The binder covers a patch of the UPF0102 protein FKZ61_12775 from Chloroflexota, made of short stretches of strand, the adjoining loops and the edge of a helix. This surface mixes aromatic and aliphatic side chains with charged groups and exposed backbone.

Target sequence: MPRDPRRSLGKTGEDLAAAHLTEAGLTILDRNWRCPAGEIDLVAQEMAPDFSRNGEPTPWLVLVEVRTRRGTHFGTALQSVTPRKQAKLREVAEHYVQQQGWTGPWRIDVVAIQMDRQGRLQAVEHIRHAVGGI

Starting binder, a helical miniprotein of 91 residues: MSRRLREFQEEYDELREDFREEIRENGGKNLKEILRKYIKKFKKLMKKFLSKGDEDLLKEMEKELKTVDDSDGLFAVMDYFVRKYLRRKRR

All structures and binding outcomes here are computed predictions, and none has been measured in an assay.

At the start, the binder's first helix meets the target around Leu78, His129 and Gly132, while its fourth lies across Phe51, Trp60, Arg128 and His129. Each round mutates the best design so far, called the reference, and is compared with it.

The first round tests D72A. Binder Asp72, in helix 4, rests against target Arg128 and His129 and forms a salt bridge with the arginine. When D72A is applied, contact with the target should weaken sharply. The variant cannot be placed reliably on the target, which suggests that this design depends on the charge pair. Asp72 stays.

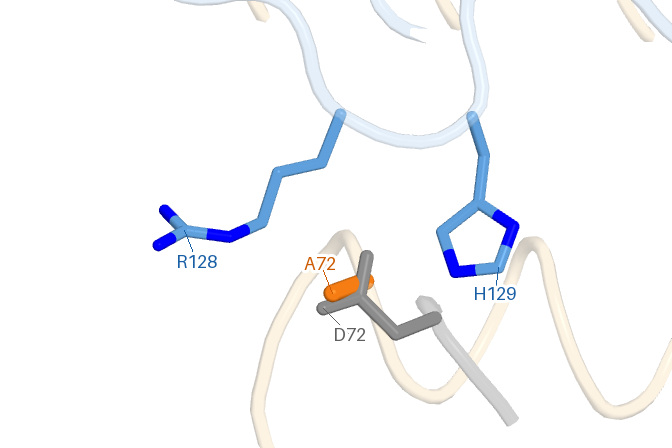
D72A beside target Arg128 and His129, with the old side chain gray, the new one orange and target residues blue. The close-ups each come from a single predicted structure, whose polar contacts are dashed; a bond that most other predictions lack is treated as absent in the text.

Round 2 makes V77F in helix 4, where the binder's valine lies against target Phe51. Compared with the reference, V77F is predicted to enhance affinity, and it is carried forward. The new ring only grazes Phe51. An aromatic partner is chemically reasonable here, but the contacts do not explain the gain.

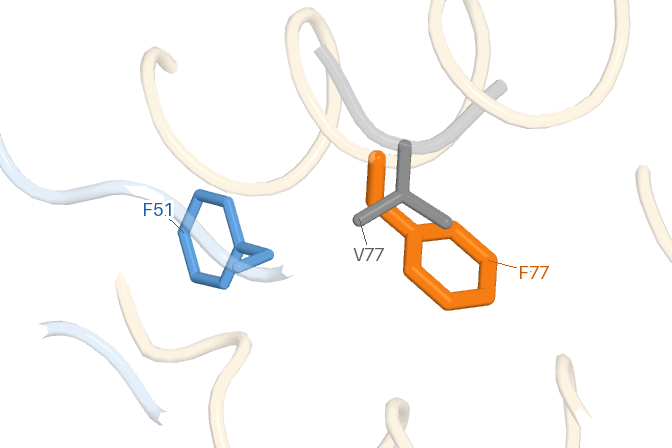
V77F with target Phe51.

Round 3 tries G73I, replacing a helix 4 glycine that brushes target Phe51. The prediction is a much worse binder, with no dependable bound structure. A bulky side chain that branches close to the backbone may crowd this spot or disturb the helix. The mutation is dropped.

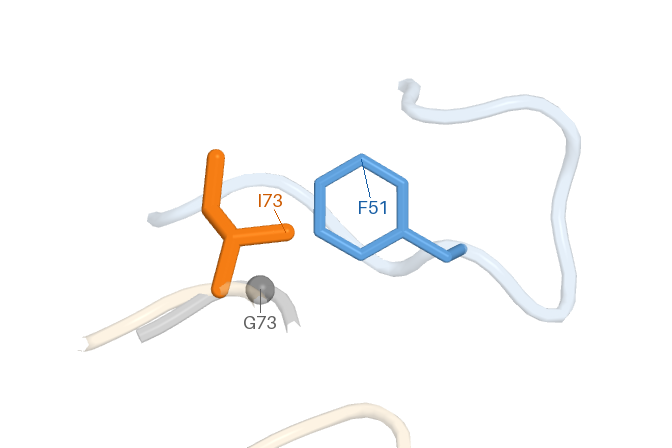
G73I with target Phe51.

In round 4 the mutation is R83W. Binder Arg83, farther along helix 4, leans on target Trp106 and hydrogen bonds to its backbone. In predicted binding, R83W makes the design far inferior to the reference. No trustworthy complex emerges. A rigid indole probably cannot reproduce the reach of a flexible arginine, and Arg83 is retained.

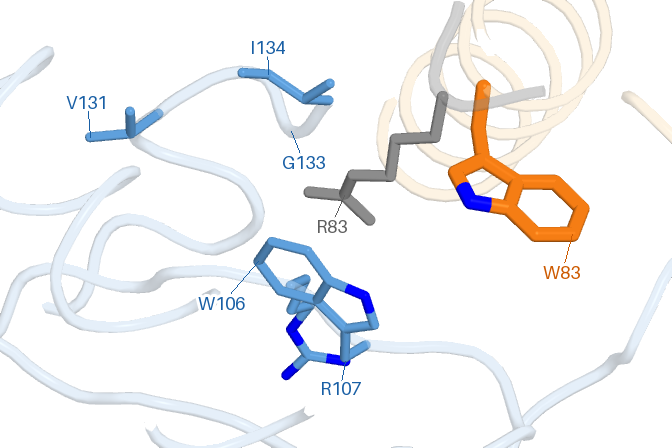
R83W near target Trp106, Arg107, Val131, Gly133 and Ile134.

Round 5 introduces F75R at a helix 4 position that sits against target His129. With this mutation, modelled contact with the target should weaken greatly, and the binder's placement becomes uncertain. The likely cost is the exchange of a nonpolar surface for a positive charge, close to the target's own Arg128. The reference stands.

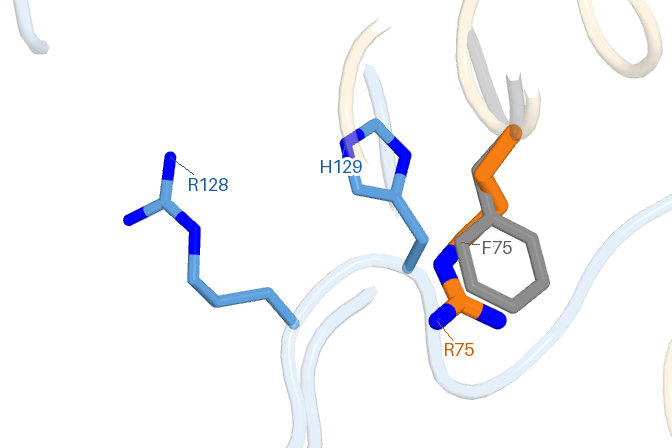
F75R, overlaid on the earlier design's pose, with target Arg128 and His129.

Round 6 combines V68W, D72Q, D79T and L86Y. The binder's loop residue Val68 touches target Phe51. In helix 4, Asp72 pairs with Arg128, Asp79 skims His129 and Val131 through Gly133, and Leu86 meets Ile134. The set is predicted to reduce affinity and is discarded.

Trp68 and Tyr86 keep their predecessors' partners. Thr79 contacts target Trp60 and hydrogen bonds to His129, and binder Arg16 gains a bond to the Ala130 backbone. Gln72, however, touches Arg128 without a salt bridge. That loss may outweigh the additions, although no mutation is isolated.

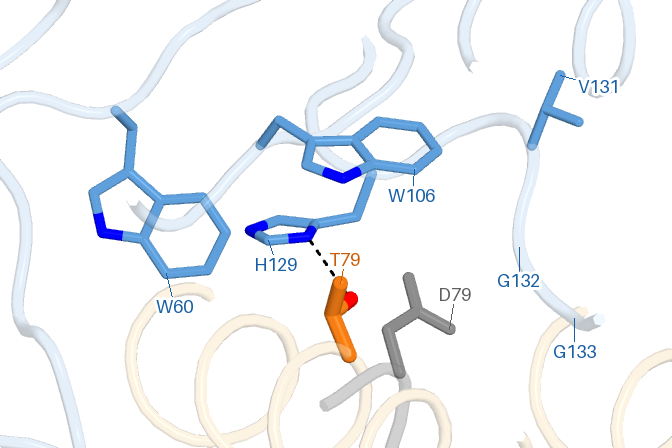
D79T among target Trp60, Trp106, His129, Val131, Gly132 and Gly133.

Round 7 brings R20L, K40R, V68I and G73D. Binder Arg20, in helix 1, lies on target Leu78 and Ile127 and hydrogen bonds to the backbone of Arg128 and His129. Lys40, in helix 2, has no lasting partner, while Val68 touches Phe51 and Gly73 grazes it. The computed result is probably a better binder, which becomes the reference.

Leu20 settles on target Ile127 and Ala130, and Asp73 on Phe51, so position 73 can accept a side chain. Neither Arg40 nor Ile68 holds a steady contact. Binder Arg83 loses its backbone bond, but Arg24 now touches target Ile127 and forms a salt bridge with Glu125. A better seating of helix 1 is plausible, though the credit belongs to the group.

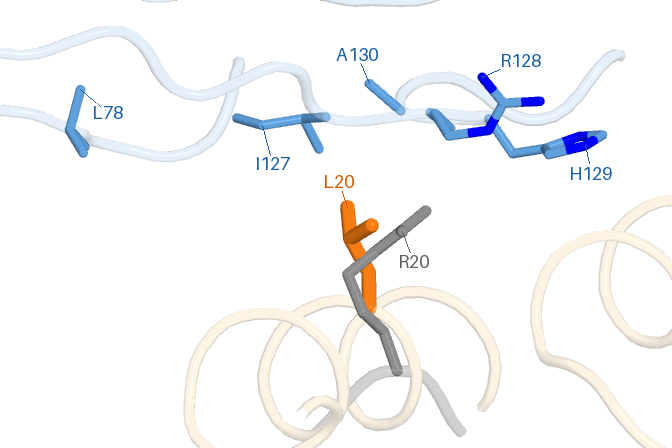
R20L with target Leu78, Ile127, Arg128, His129 and Ala130.

Round 8 applies E17Y, E21D, D72N and L86V. The binder's two helix 1 glutamates have no regular partners, Asp72 still pairs with target Arg128 beside His129, and Leu86 just reaches Ile134. For binding, the combination is expected to be far inferior to the reference, and it is set aside.

Tyr17 skims target Leu78, Val81 and Gln86, Asp21 skims Leu78, and Val86 loses touch. Asn72 keeps its neighbours but not the salt bridge, and binder Asp73 leaves Phe51. These losses apparently outweigh new contacts from binder Gln9 to target Ile134 and from binder Asp13 to target Arg90, the latter a salt bridge.

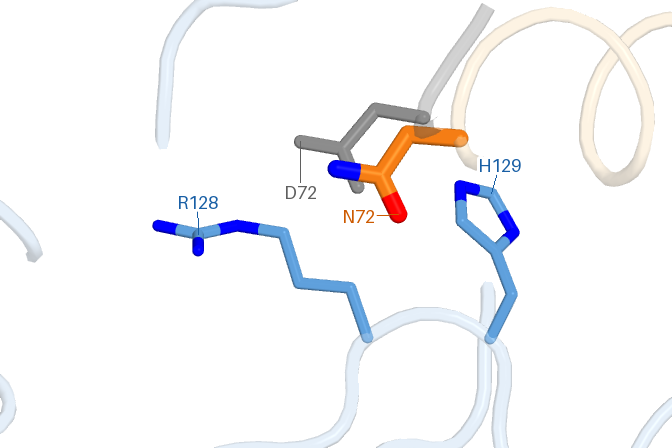
D72N with target Arg128 and His129.

Round 9 pairs R24V with F75I. Binder Arg24, in helix 1, bonds to the target's Leu78 backbone, bridges to Glu125 and lies on Ile127. Phe75 rests on His129. When both mutations are applied, modelled contact with the target should strengthen, and both are adopted.

Val24 fits against target Thr76 and Ile127, and Ile75 keeps His129. The gain comes despite the loss of Arg24's polar bonds and of contacts from binder Leu20 to Ile127, Asp72 to His129 and Ala76 to Trp60. Compact nonpolar side chains may let the helices seat more comfortably, but the two contributions cannot be separated.

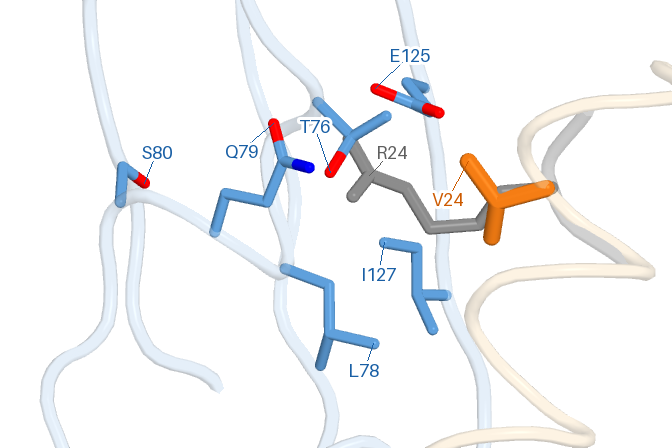
R24V with target Thr76, Leu78, Gln79, Ser80, Glu125 and Ile127.

Round 10 tests E17I and F77N. Binder Glu17 has no steady partner, whereas Phe77 now lies against target Phe51. The pair is predicted to reduce affinity severely, leaving no well-defined complex, and is rejected. Replacing a nonpolar ring with a small polar amide is the likelier cause, though Ile17 may contribute.

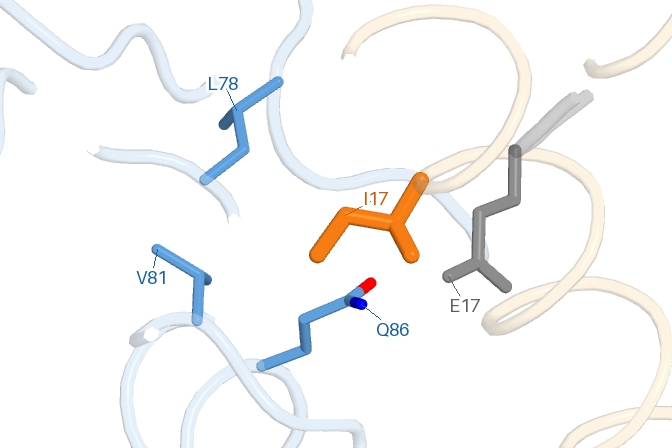
E17I near target Leu78, Val81 and Gln86.

Round 11 makes L20K, E21R, F77Y and Y80W. In binder helix 1, Leu20 touches target Ala130 and Glu21 brushes Leu78. In helix 4, Phe77 and Tyr80 share target Phe51, with Tyr80 also reaching Ser52. This is probably a much worse binder, by prediction, and no reliable arrangement is found. Added positive charge on one helix and larger rings on the other could each spoil the fit. None is kept.

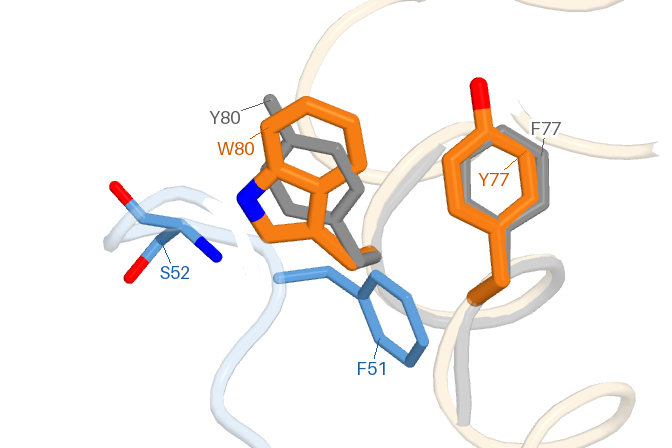
Y80W and F77Y, overlaid on the earlier design's pose, with target Phe51 and Ser52.

Round 12 groups E21D, E25K, Y80E and R83Y. Binder Glu21 grazes target Leu78, Glu25 in the same helix has no firm partner, Tyr80 covers Phe51 and Ser52, and Arg83 lightly touches Ile134. In expected binding, the variant falls far below the reference, which is retained. Its position on the target is unresolved. Trading Tyr80's ring for a carboxylate removes the most substantial of these contacts and is a reasonable suspect.

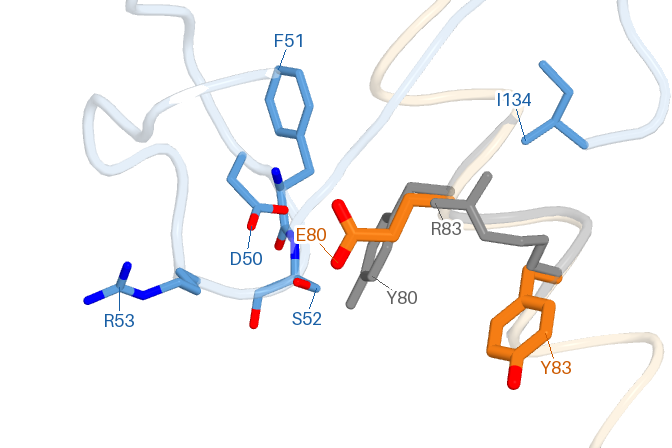
Y80E and R83Y, overlaid on the earlier design's pose, with target Asp50, Phe51, Ser52, Arg53 and Ile134.

Round 13 returns to D72A. In the present reference, binder Asp72 touches target Arg128 but no longer forms a salt bridge with it. When D72A is applied here, predicted contact with the target should strengthen, and the variant becomes the reference.

Ala72 keeps the contact with Arg128. An unpaired carboxylate at an interface is costly to strip of water, so a small, helix-friendly alanine may now suit the site better. The same mutation has opposite computed effects in rounds 1 and 13, apparently because the interface around it has changed.

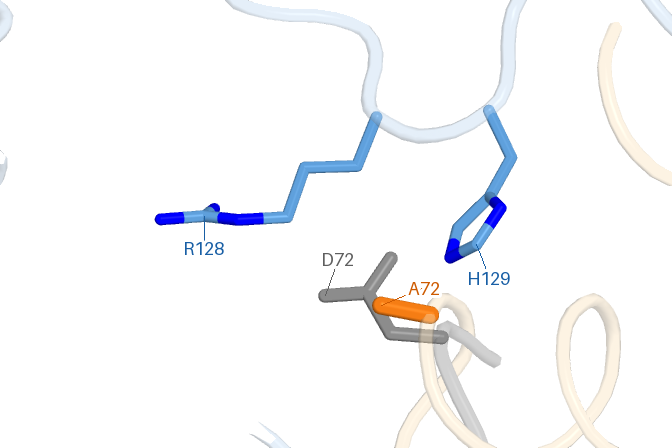
D72A with target Arg128 and His129.

Round 14 tries L20N, E25K, E64D and R83E. Binder Leu20 rests on target Ala130. The others make glancing contacts: Glu25 with Thr76, Glu64 of helix 3 with Phe51, and Arg83 with Ile134. The set is predicted to reduce affinity greatly and is not kept.

Asn20 hydrogen bonds to the target's His129 backbone, and binder Ile68 reaches Phe51, but Lys25, Asp64 and Glu83 have no steady partners. The new bond seemingly cannot repay the lost nonpolar packing and peripheral contacts.

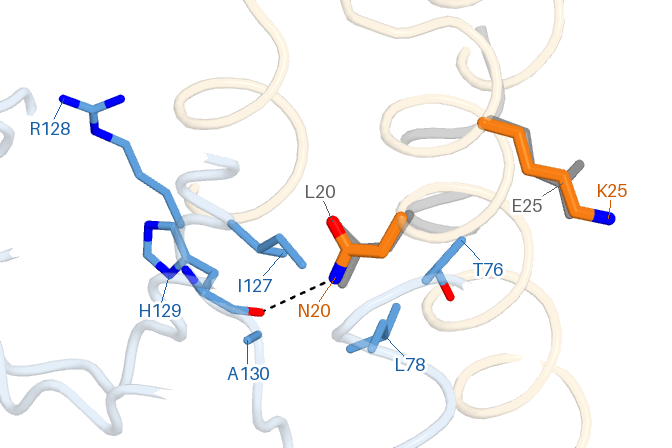
L20N and E25K with target Thr76, Leu78, Ile127, Arg128, His129 and Ala130.

Round 15 makes A76G, removing the helix 4 methyl group that meets target Phe51. The modelled result is probably a neutral change, so Ala76 remains. Gly76 only brushes target Phe51 and His129, which suggests that the methyl adds little by itself.

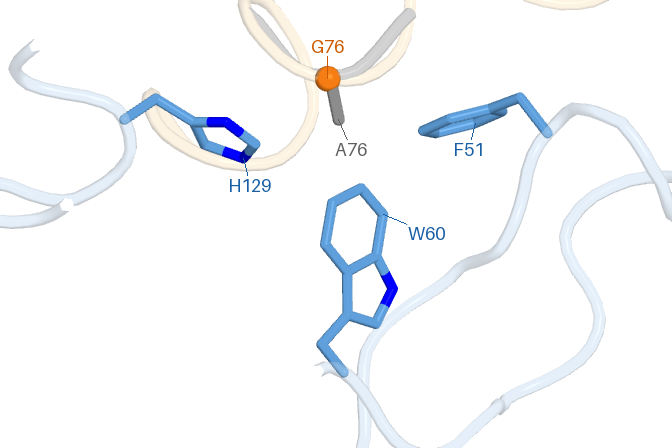
A76G with target Phe51, Trp60 and His129.

Round 16 shortens two binder side chains through L20A and E64D. Leu20 contacts target Ala130, and Glu64 grazes Phe51. In predicted binding, the pair is inferior to the reference and is dropped. Neither new residue stays in touch with the target. Leucine's lost reach probably matters more, but E64D, also present in round 14, is never tested alone.

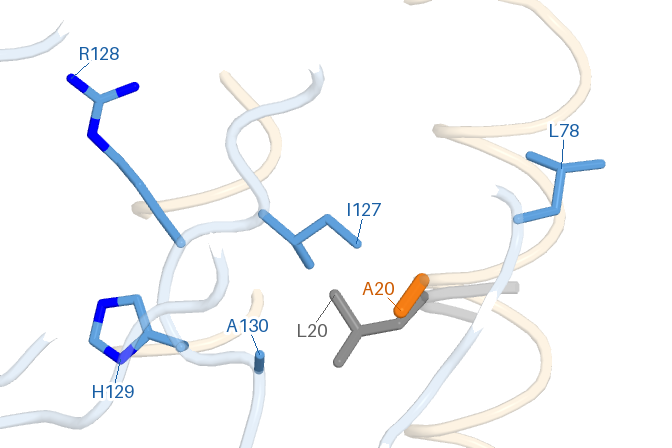
L20A with target Leu78, Ile127, Arg128, His129 and Ala130.

Round 17 introduces R16Q in helix 1. Binder Arg16 hydrogen bonds to the target's His129 backbone and lies over Gly132. With R16Q, computed contact with the target should weaken drastically, and no credible bound structure remains. Glutamine can donate hydrogen bonds, but it is shorter and uncharged, so it probably cannot hold this anchor. Arg16 stays.

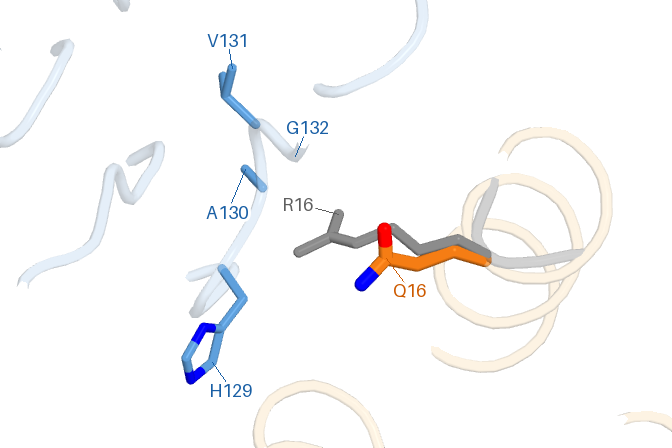
R16Q, overlaid on the earlier design's pose, with target His129, Ala130, Val131 and Gly132.

Round 18 combines L20Y, A72K, A76Y and F77I. Binder Leu20 touches target Ala130, Ala72 touches Arg128, and Ala76 and Phe77 both meet Phe51. The combination is predicted to reduce affinity steeply and is rejected. The binder has no dependable placement. The tyrosines may crowd the interface and Lys72 may repel Arg128, but no single cause is established.

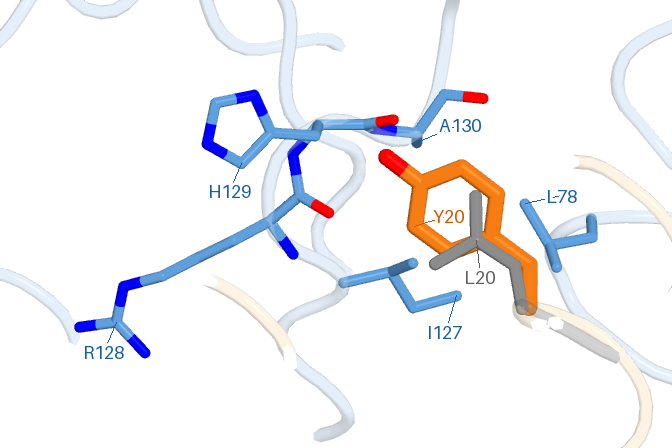
L20Y, overlaid on the earlier design's pose, with target Leu78, Ile127, Arg128, His129 and Ala130.

The best design overall is the reference from round 13, carrying R20L, R24V, K40R, V68I, D72A, G73D, F75I and V77F. It is predicted to bind far better than the start, with a confidently modelled interface.

Final sequence: MSRRLREFQEEYDELREDFLEEIVENGGKNLKEILRKYIRKFKKLMKKFLSKGDEDLLKEMEKELKTIDDSADLIAFMDYFVRKYLRRKRR

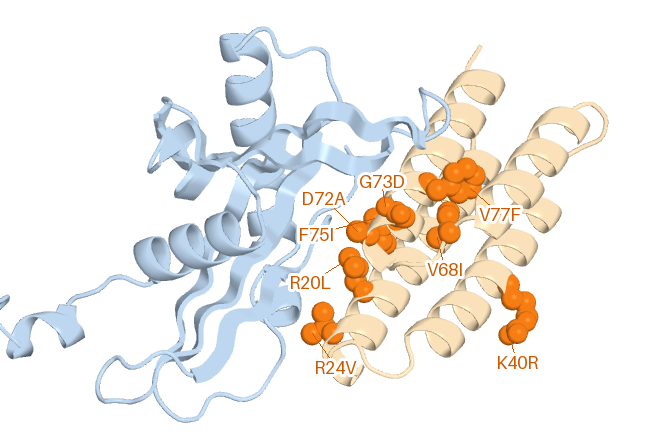
The final complex, with the target pale blue, the binder pale orange and side chains that differ from the start as orange spheres.

The predictions favor a polar anchor supported by well-fitted nonpolar packing. In binder helix 1, Arg16 supplies the anchor to the target's His129 backbone, while aliphatic Leu20 and Val24 cover Ala130, Thr76 and Ile127. In helix 4, nonpolar Ile75 meets target His129, and the rings of Phe77 and Tyr80 join a small residue at position 76 around target Phe51. Binder Asp73 rests on target Pro49. At position 72, facing target Arg128, aspartate is favored while it forms a salt bridge, and alanine once that bridge is gone.

The predictions disfavor glutamine at binder position 16, isoleucine at 73, arginine at 75 and tryptophan at 83. With less certainty, because these mutations come in groups, they also argue against replacing Leu20, removing the rings at 77 and 80, or adding bulk at 76. Extra hydrogen bonds and salt bridges do not reliably improve computed binding to this surface, and they appear to help only where the surrounding fit is preserved.